The target was a predicted thioesterase from Bacillota.

Target sequence: MDFNITPGLKFQTENIVEHKDTAAAIGSGFVEVLSTPMMIANMEGTCAACVKDYLPEGFSTVGTHVNVSHKAAVNLGESYKTECELIEVDRKKLVFKVRTFVDEKTIGEGTHDRFIIDVSKFMSK

Starting nanobody (VHH), numbered sequentially along the chain: QVQLVETGGGLVQPGGSLRLSCTASGGTLSNYGMNWVRQAPGKGLEWLSGILPGLGRTYYADSVKGRFTISRDNAKNTLYLQMNSLQPDDTAVYFCAKNPEGWVFQYMPEDFAIWGQGTQVTVSS

The predicted pose of the binder on its target:
């Protein structure tokens, strides 16, 4: 199946750190900063959104690999941006470059792999 | 070579409605991420809404969500912004703009590739 998806696609999202997103809320103690898992969740969501409109009805992607560094903190109530670029397409495998940042400062970056699925077939096992 | 021309601005009373149009030449709008941006007097650029290439998923700034609707007529190669429940703080010059090459979606108006000349909207009692 050819999905008309080519490398070079880019997508950006923006979020504010809410309490539910913090290390404190996820059980990492009393530090009220953007948690690593939530930074990664937003990276995955940004990648999924990047290609969603290129997929036929009933298709989606699932994450298969994450290779990122979390380099700096973002405090509760602060805004941050997440961007991705699709850098490789191999049949149903998609590889993204991802970056979370505030202004010019990189908060985290790396790569993320996703796999294109037919949702009904995937869920039927 | 893509050129964008906005029309439909004017004077409207508070609570009123207005539909802006952005007609493109030299390119096909459905191939691009397209946006509406405004600039109020003495203010910076404010991204309002975007429509993605292809299937045309739409996004809105919180300040206009529920009141403004972006749409695209592919046969007329025209982008629209339907504006309802207008208030005096909606007074601005309104622009349509095309995303830079490769960008499916982004929020940074400073980086948009091609702009129309703008159309003035004035909301006054």
């Amino acid at each position: 199946m050819d999905f008309n998806i080519t490398p070079g696609l880019k997508f950006q999202t923006e979020n504010i750190v809410e309490h539910k997103d913090t290390a404190a809320a996820i059980g990492s103690g009393f530090v009220e900063v953007l948690s690593t898992p939530m930074m990664i969740a937003n990276m995955e969501g940004t990648c999924a959104a990047c290609v969603k409109d290129y997929l036929p009805e009933g298709f989606s992607t699932v994450g298969t690999h994450v290779n990122v560094s979390h380099k700096a903190a973002v405090n509760l109530g602060e805004s941050y941006k997440t961007e991705c670029e699709l850098i490789e397409v191999d049949r149903k495998k998609l590889v993204f470059k991802v970056r979370t940042f505030v202004d010019e400062k990189t908060i985290g970056e790396g790569t993320h792999d996703r796999f294109i699925i037919d949702v009904s077939k995937f869920m039927s096992k | 070579q893509v050129q964008l021309v906005e029309t439909g601005g004017g004077l409207v009373q508070p609570g009123g409605s207005l539909r802006l149009s952005c007609t493109a030449s030299g390119g096909t709008l459905s191939n691009y991420g397209m946006n509406w941006v405004r600039q109020a007097p003495g203010k910076g650029l404010e991204w309002l809404s975007g429509i993605l290439p292809g299937l045309g998923r739409t996004y809105y700034a919180d300040s206009v969500k529920g009141r403004f609707t972006i749409s695209r007529d592919n046969a007329k190669n025209t982008l629209y912004l339907q504006m309802n429940s207008l208030q005096p703080d909606d007074t601005a010059v309104y622009f349509c703009a095309k995303n830079p090459e490769g960008w499916v979606f982004q929020y940074m108006p400073e980086d948009f590739a091609i702009w129309g000349q703008g159309t003035q909207v004035t909301v006054s009692s």

All structures and binding effects described here were computed, and however plausible, none was measured.

Round 1 mutated glycine 102 to tyrosine in the binder's CDR3 loop. The starting design had no reliable placement on the target, so Gly102 had no assignable contacts. The variant was inferior by the score and was dropped. Its placement was also uncertain, leaving the loss unexplained.

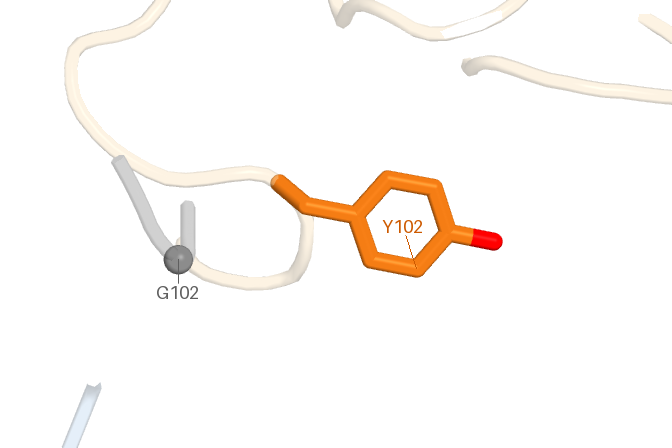
Glycine 102 to tyrosine, overlaid in the new pose, with the old side chain gray, the new one orange and no target residue (blue in close-ups) near enough to draw. The close-ups each come from a single predicted structure, whose polar contacts are dashed; the discussion ignores those that don't recur across predictions.

Round 2 changed glutamine 106 to histidine in the same loop of the starting design, again with no known contacts. By the score, the result was inferior. No dependable complex emerged to show why, and Gln106 stayed.

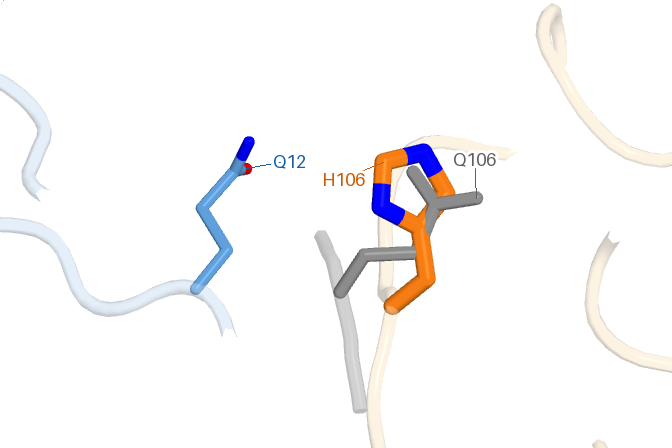
Glutamine 106 to histidine, beside target Gln12.

In round 3, the binder's CDR3 went from tyrosine 107 to lysine, with the tyrosine's partners likewise unknown. This variant was superior by the score and became the best design so far. The nanobody now had a credible placement, with Lys107 just brushing target Glu14. Attraction between their opposite charges may have helped, though so light a contact hardly explained the whole change.

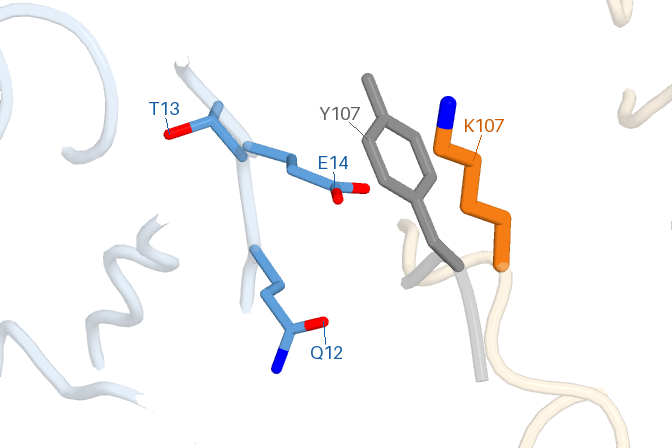
Tyrosine 107 to lysine, with target Gln12, Thr13 and Glu14.

Round 4, carrying Lys107 forward, mutated valine 104 to tryptophan. This CDR3 valine rested against target Leu9 and Phe11, and its backbone hydrogen-bonded to that of target Lys10. The mutation proved far inferior by the score and was discarded. The binder could no longer be placed reliably, perhaps because the bulky indole kept the two backbones apart.

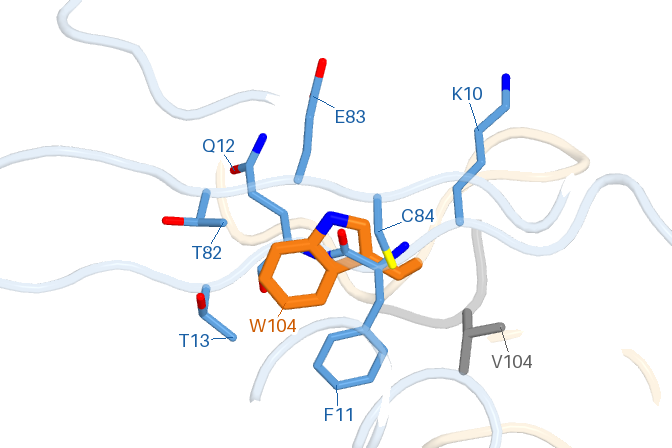
Valine 104 to tryptophan, overlaid on the earlier pose near target Lys10, Phe11, Gln12 and Glu83.

Round 5 took the neighboring phenylalanine 105 to tyrosine. Binder Phe105 lay against target Phe11 and shared a backbone hydrogen bond with target Gln12. Tyrosine was far inferior by the score, so phenylalanine remained. No trustworthy contacts were left to inspect, but the added hydroxyl may have been too polar or too large for this spot.

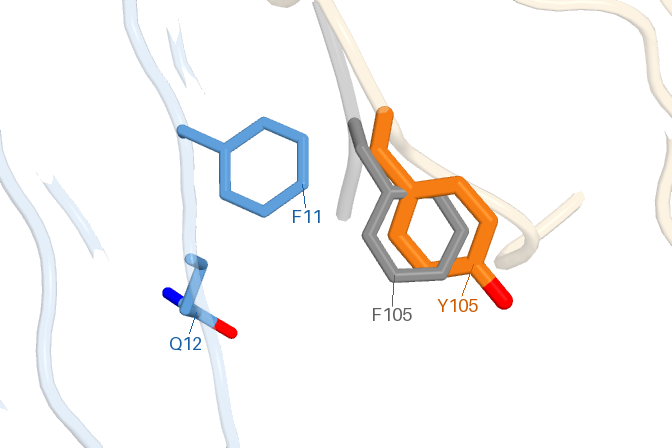
Phenylalanine 105 to tyrosine, with target Phe11 and Gln12.

Round 6 changed tyrosine 59 to alanine in the binder's CDR2, where the ring only grazed target Phe11. The score rated the variant far inferior, and Tyr59 was retained. The complex became uncertain, which that marginal contact did not explain. The ring may have supported the nanobody's own loops.

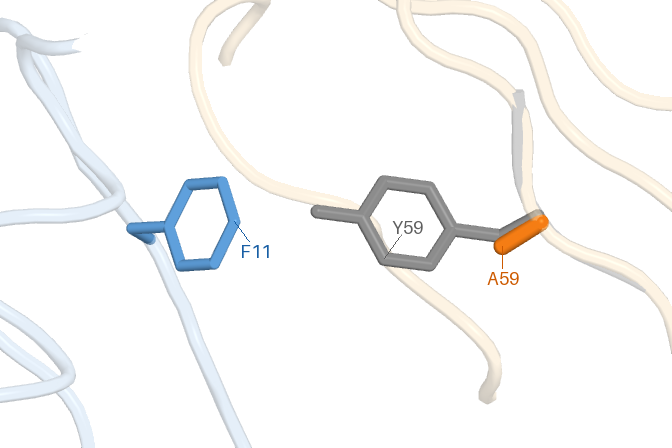
Tyrosine 59 to alanine, overlaid on the earlier pose beside target Phe11.

Round 7 mutated the binder's phenylalanine 105 to proline, at the residue that touched target Phe11 and paired with the backbone of target Gln12. Far inferior by the score, the variant was set aside. It had no convincing placement. Proline lacks an amide hydrogen and restricts the backbone, so it probably disturbed the pairing as well as removing the aromatic contact.

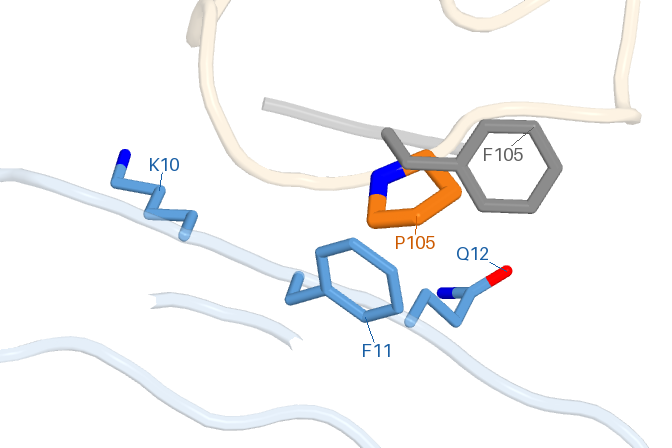
Phenylalanine 105 to proline, on the earlier pose with target Lys10, Phe11 and Gln12.

In round 8, the mutation was valine 104 to tyrosine, where the binder met target Leu9 and Phe11 and the backbone of Lys10. The outcome was far inferior by the score, and valine stayed. The interface was unresolved. As with tryptophan, a large ring seemed a poor fit for a space that suited a compact, branched side chain.

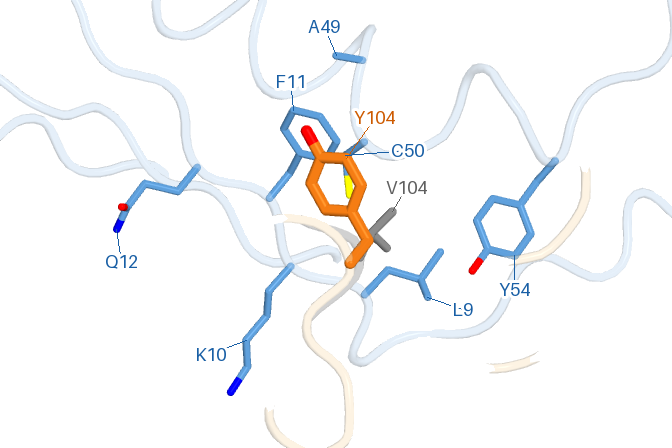
Valine 104 to tyrosine, on the earlier pose among target Leu9, Phe11, Cys50 and Tyr54.

Round 9 changed tryptophan 103 to tyrosine in CDR3. The binder's tryptophan spread across target Lys10, Phe11, Gln12 and Glu83, all in strands. By the score, the replacement was far inferior and was not kept. Its position on the target was doubtful, possibly because a single ring could not cover the surface that the indole had.

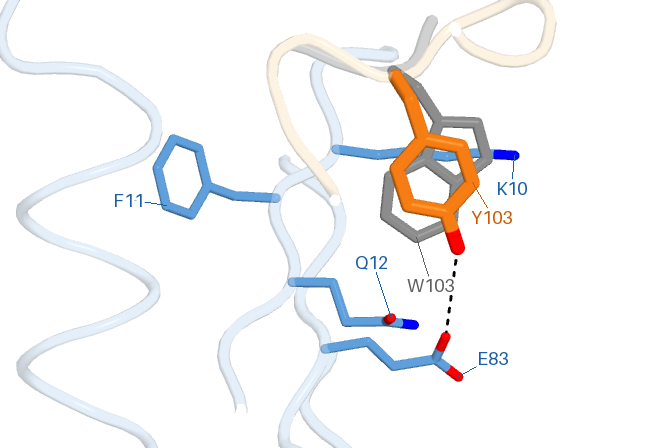
Tryptophan 103 to tyrosine, with target Lys10, Phe11, Gln12 and Glu83.

Round 10 mutated proline 53 to lysine in the binder's CDR2. The proline made only glancing contact with Asp53 and Tyr54 in a helical part of the target. Lysine came out far inferior by the score, leaving Pro53 in place. No reliable complex was predicted, and the old contacts offered little explanation. Proline's rigidity may have held the loop in shape.

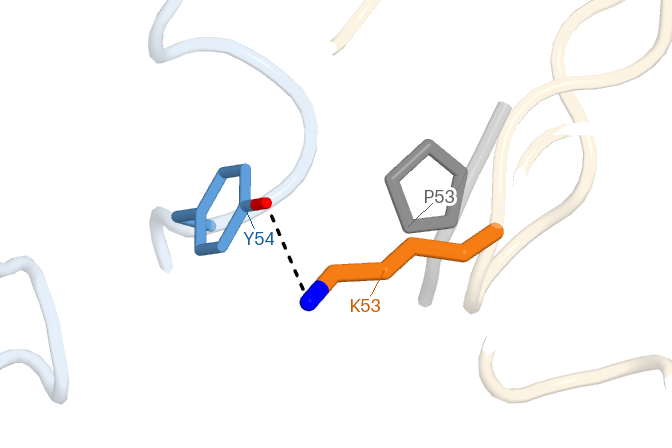
Proline 53 to lysine, near target Tyr54.

Round 11 took arginine 57 to glutamine, also in CDR2. Binder Arg57 formed a salt bridge with target Asp53 and hydrogen-bonded to the backbone of target Ala49. It also leaned on Asp53 and on target Lys52, despite the latter's like charge. The variant was far inferior by the score and was rejected. It had no settled placement, suggesting that the salt bridge and arginine's reach outweighed any repulsion from Lys52.

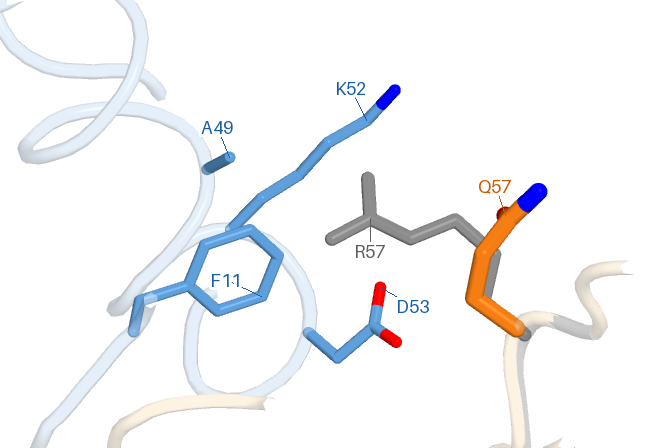
Arginine 57 to glutamine, on the earlier pose with target Phe11, Ala49, Lys52 and Asp53.

Round 12 shortened the binder's glutamine 106 to asparagine, where glutamine sat against target Gln12. The two were about level by the score, and the best design so far kept Gln106. Asn106 only skimmed Gln12, so close packing by this side chain appeared to matter little.

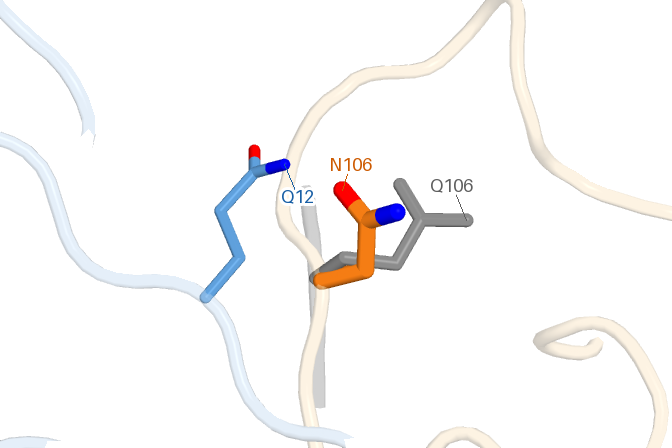
Glutamine 106 to asparagine, beside target Gln12.

Round 13 changed phenylalanine 105 to arginine, at the binder's contact with target Phe11 and the Gln12 backbone. The score placed it as far inferior, and it was dropped. The model gave no dependable interface. Together with tyrosine and proline, arginine suggested a need for a nonpolar ring on a backbone free to pair.

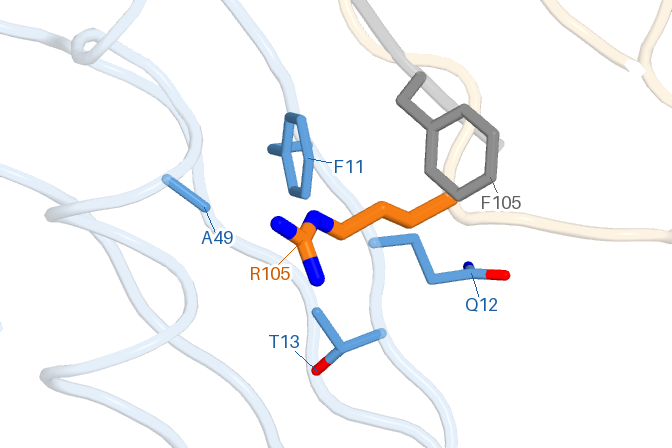
Phenylalanine 105 to arginine, on the earlier pose near target Phe11, Gln12, Thr13 and Ala49.

In round 14, the binder's CDR3 went from methionine 108 to aspartate. Methionine had nestled against target Gln12 and Lys81. Aspartate was far inferior by the score, so Met108 remained. The complex lost its definition. Although an acid might attract Lys81, this short, charged side chain probably could not replace methionine's long, nonpolar surface.

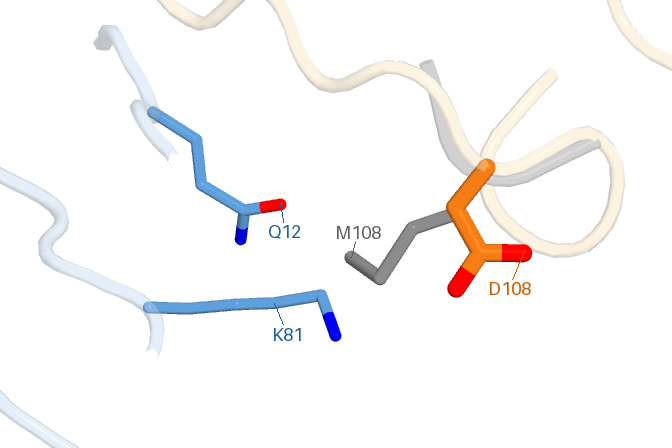
Methionine 108 to aspartate, on the earlier pose with target Gln12 and Lys81.

Round 15 mutated glutamine 106 to tyrosine, where the binder rested on target Gln12. This one was far inferior by the score and went no further. Its contacts could not be assigned. With asparagine tolerated and histidine inferior in the starting design, the position seemed to prefer an amide to a ring.

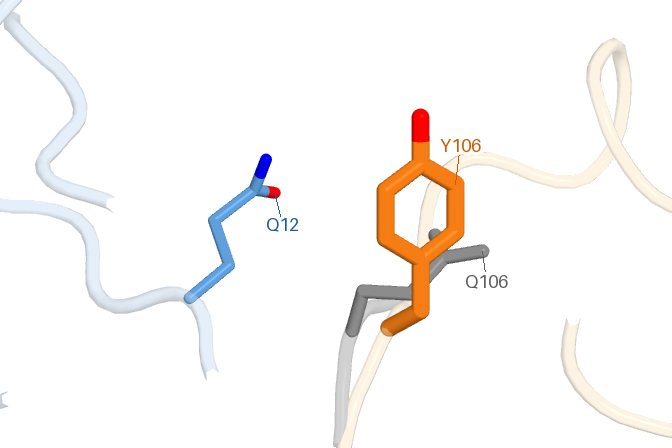
Glutamine 106 to tyrosine, beside target Gln12.

Round 16 changed the binder's valine 104 to phenylalanine, against target Leu9 and Phe11 and at the backbone bond to Lys10. The result was far inferior by the score, and Val104 was kept. Once more the placement was unreliable. Since even a wholly nonpolar ring fared badly, size or shape was the likeliest problem for all three aromatic replacements.

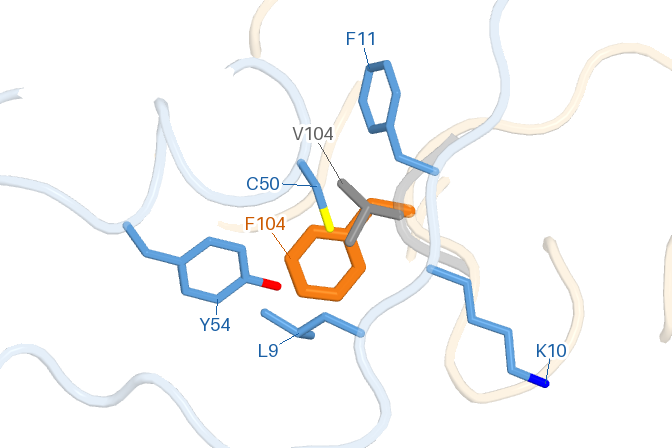
Valine 104 to phenylalanine, on the earlier pose among target Leu9, Phe11, Cys50 and Tyr54.

Round 17 mutated leucine 55 to threonine in the binder's CDR2, where leucine lay against target Asp53. Superior by the score, this became the best design so far, with Thr55 joining Lys107. Threonine hydrogen-bonded to Asp53, and its hydroxyl probably suited that acidic residue better than leucine's hydrocarbon had.

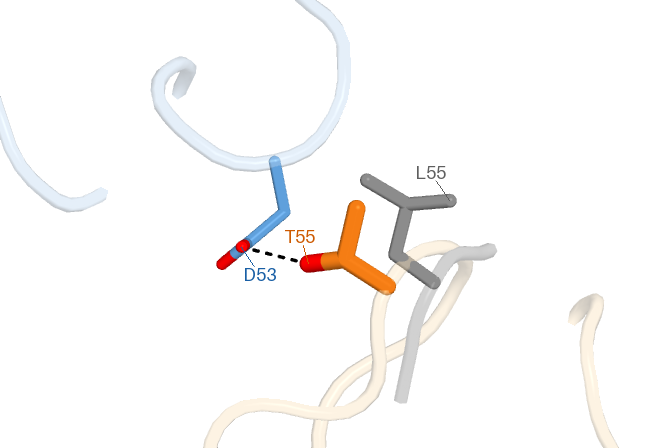
Leucine 55 to threonine, beside target Asp53.

Round 18 changed leucine 52 to isoleucine, at a CDR2 position that touched target Phe11. The variant was superior by the score and was kept. Binder Ile52 sat against target Asp53 instead. Moving the branch closer to the backbone may have improved the loop's fit, though the exchange of contacts alone did not explain the gain.

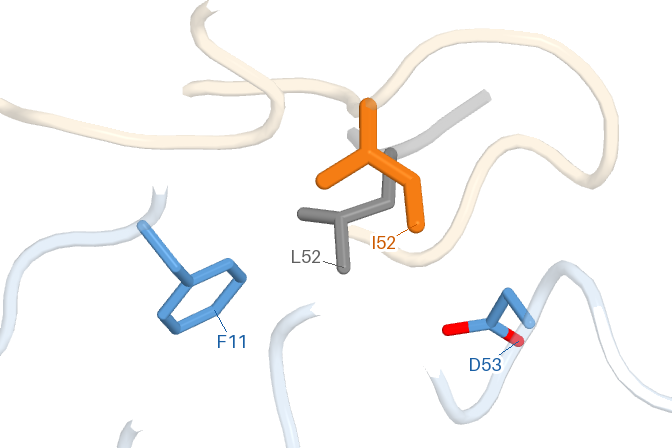
Leucine 52 to isoleucine, with target Phe11 and Asp53.

The best design overall combined tyrosine 107 to lysine, leucine 55 to threonine and leucine 52 to isoleucine. It was far superior to the start by the score, and its interface was predicted with confidence.

Final sequence: QVQLVETGGGLVQPGGSLRLSCTASGGTLSNYGMNWVRQAPGKGLEWLSGIIPGTGRTYYADSVKGRFTISRDNAKNTLYLQMNSLQPDDTAVYFCAKNPEGWVFQKMPEDFAIWGQGTQVTVSS

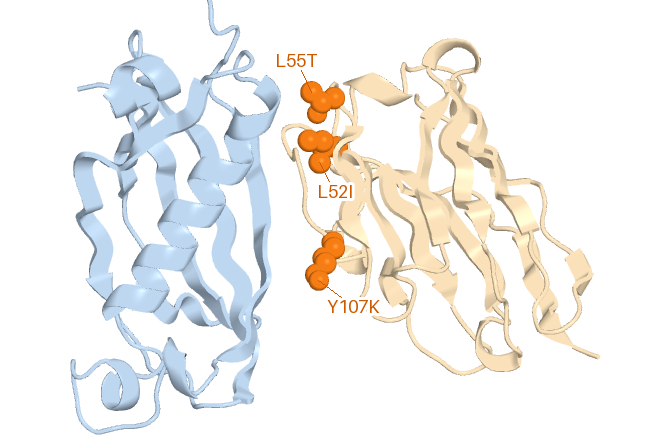
The whole final complex, with the target pale blue, the binder pale orange and side chains that differ from the start as orange spheres.

Against this target, the predictions favored a CDR3 running along the strand from Leu9 to Glu14. In the final model, binder Gly102 and Val104 made backbone hydrogen bonds with target Lys10, and Phe105 did so with target Gln12. The preferred side chains were a broad indole at 103, a compact valine at 104 against target Leu9, Phe11 and Tyr54, and an unsubstituted phenyl ring at 105 against Phe11. Further along, the predictions favored an amide at 106, a lysine at 107 that ended in a salt bridge with target Glu14, and methionine at 108 against target Gln12 and Lys81.

In CDR2, they favored surrounding target Asp53 with packing from Ile52, a hydrogen bond from Thr55 and a salt bridge from Arg57, while keeping binder Pro53 and Tyr59 despite their scant contact. The binder changes they disfavored were tyrosine at 102, a smaller ring at 103, aromatic rings at 104 or 106, a hydroxyl, positive charge or proline at 105, a short acid at 108, and loss of the arginine at 57.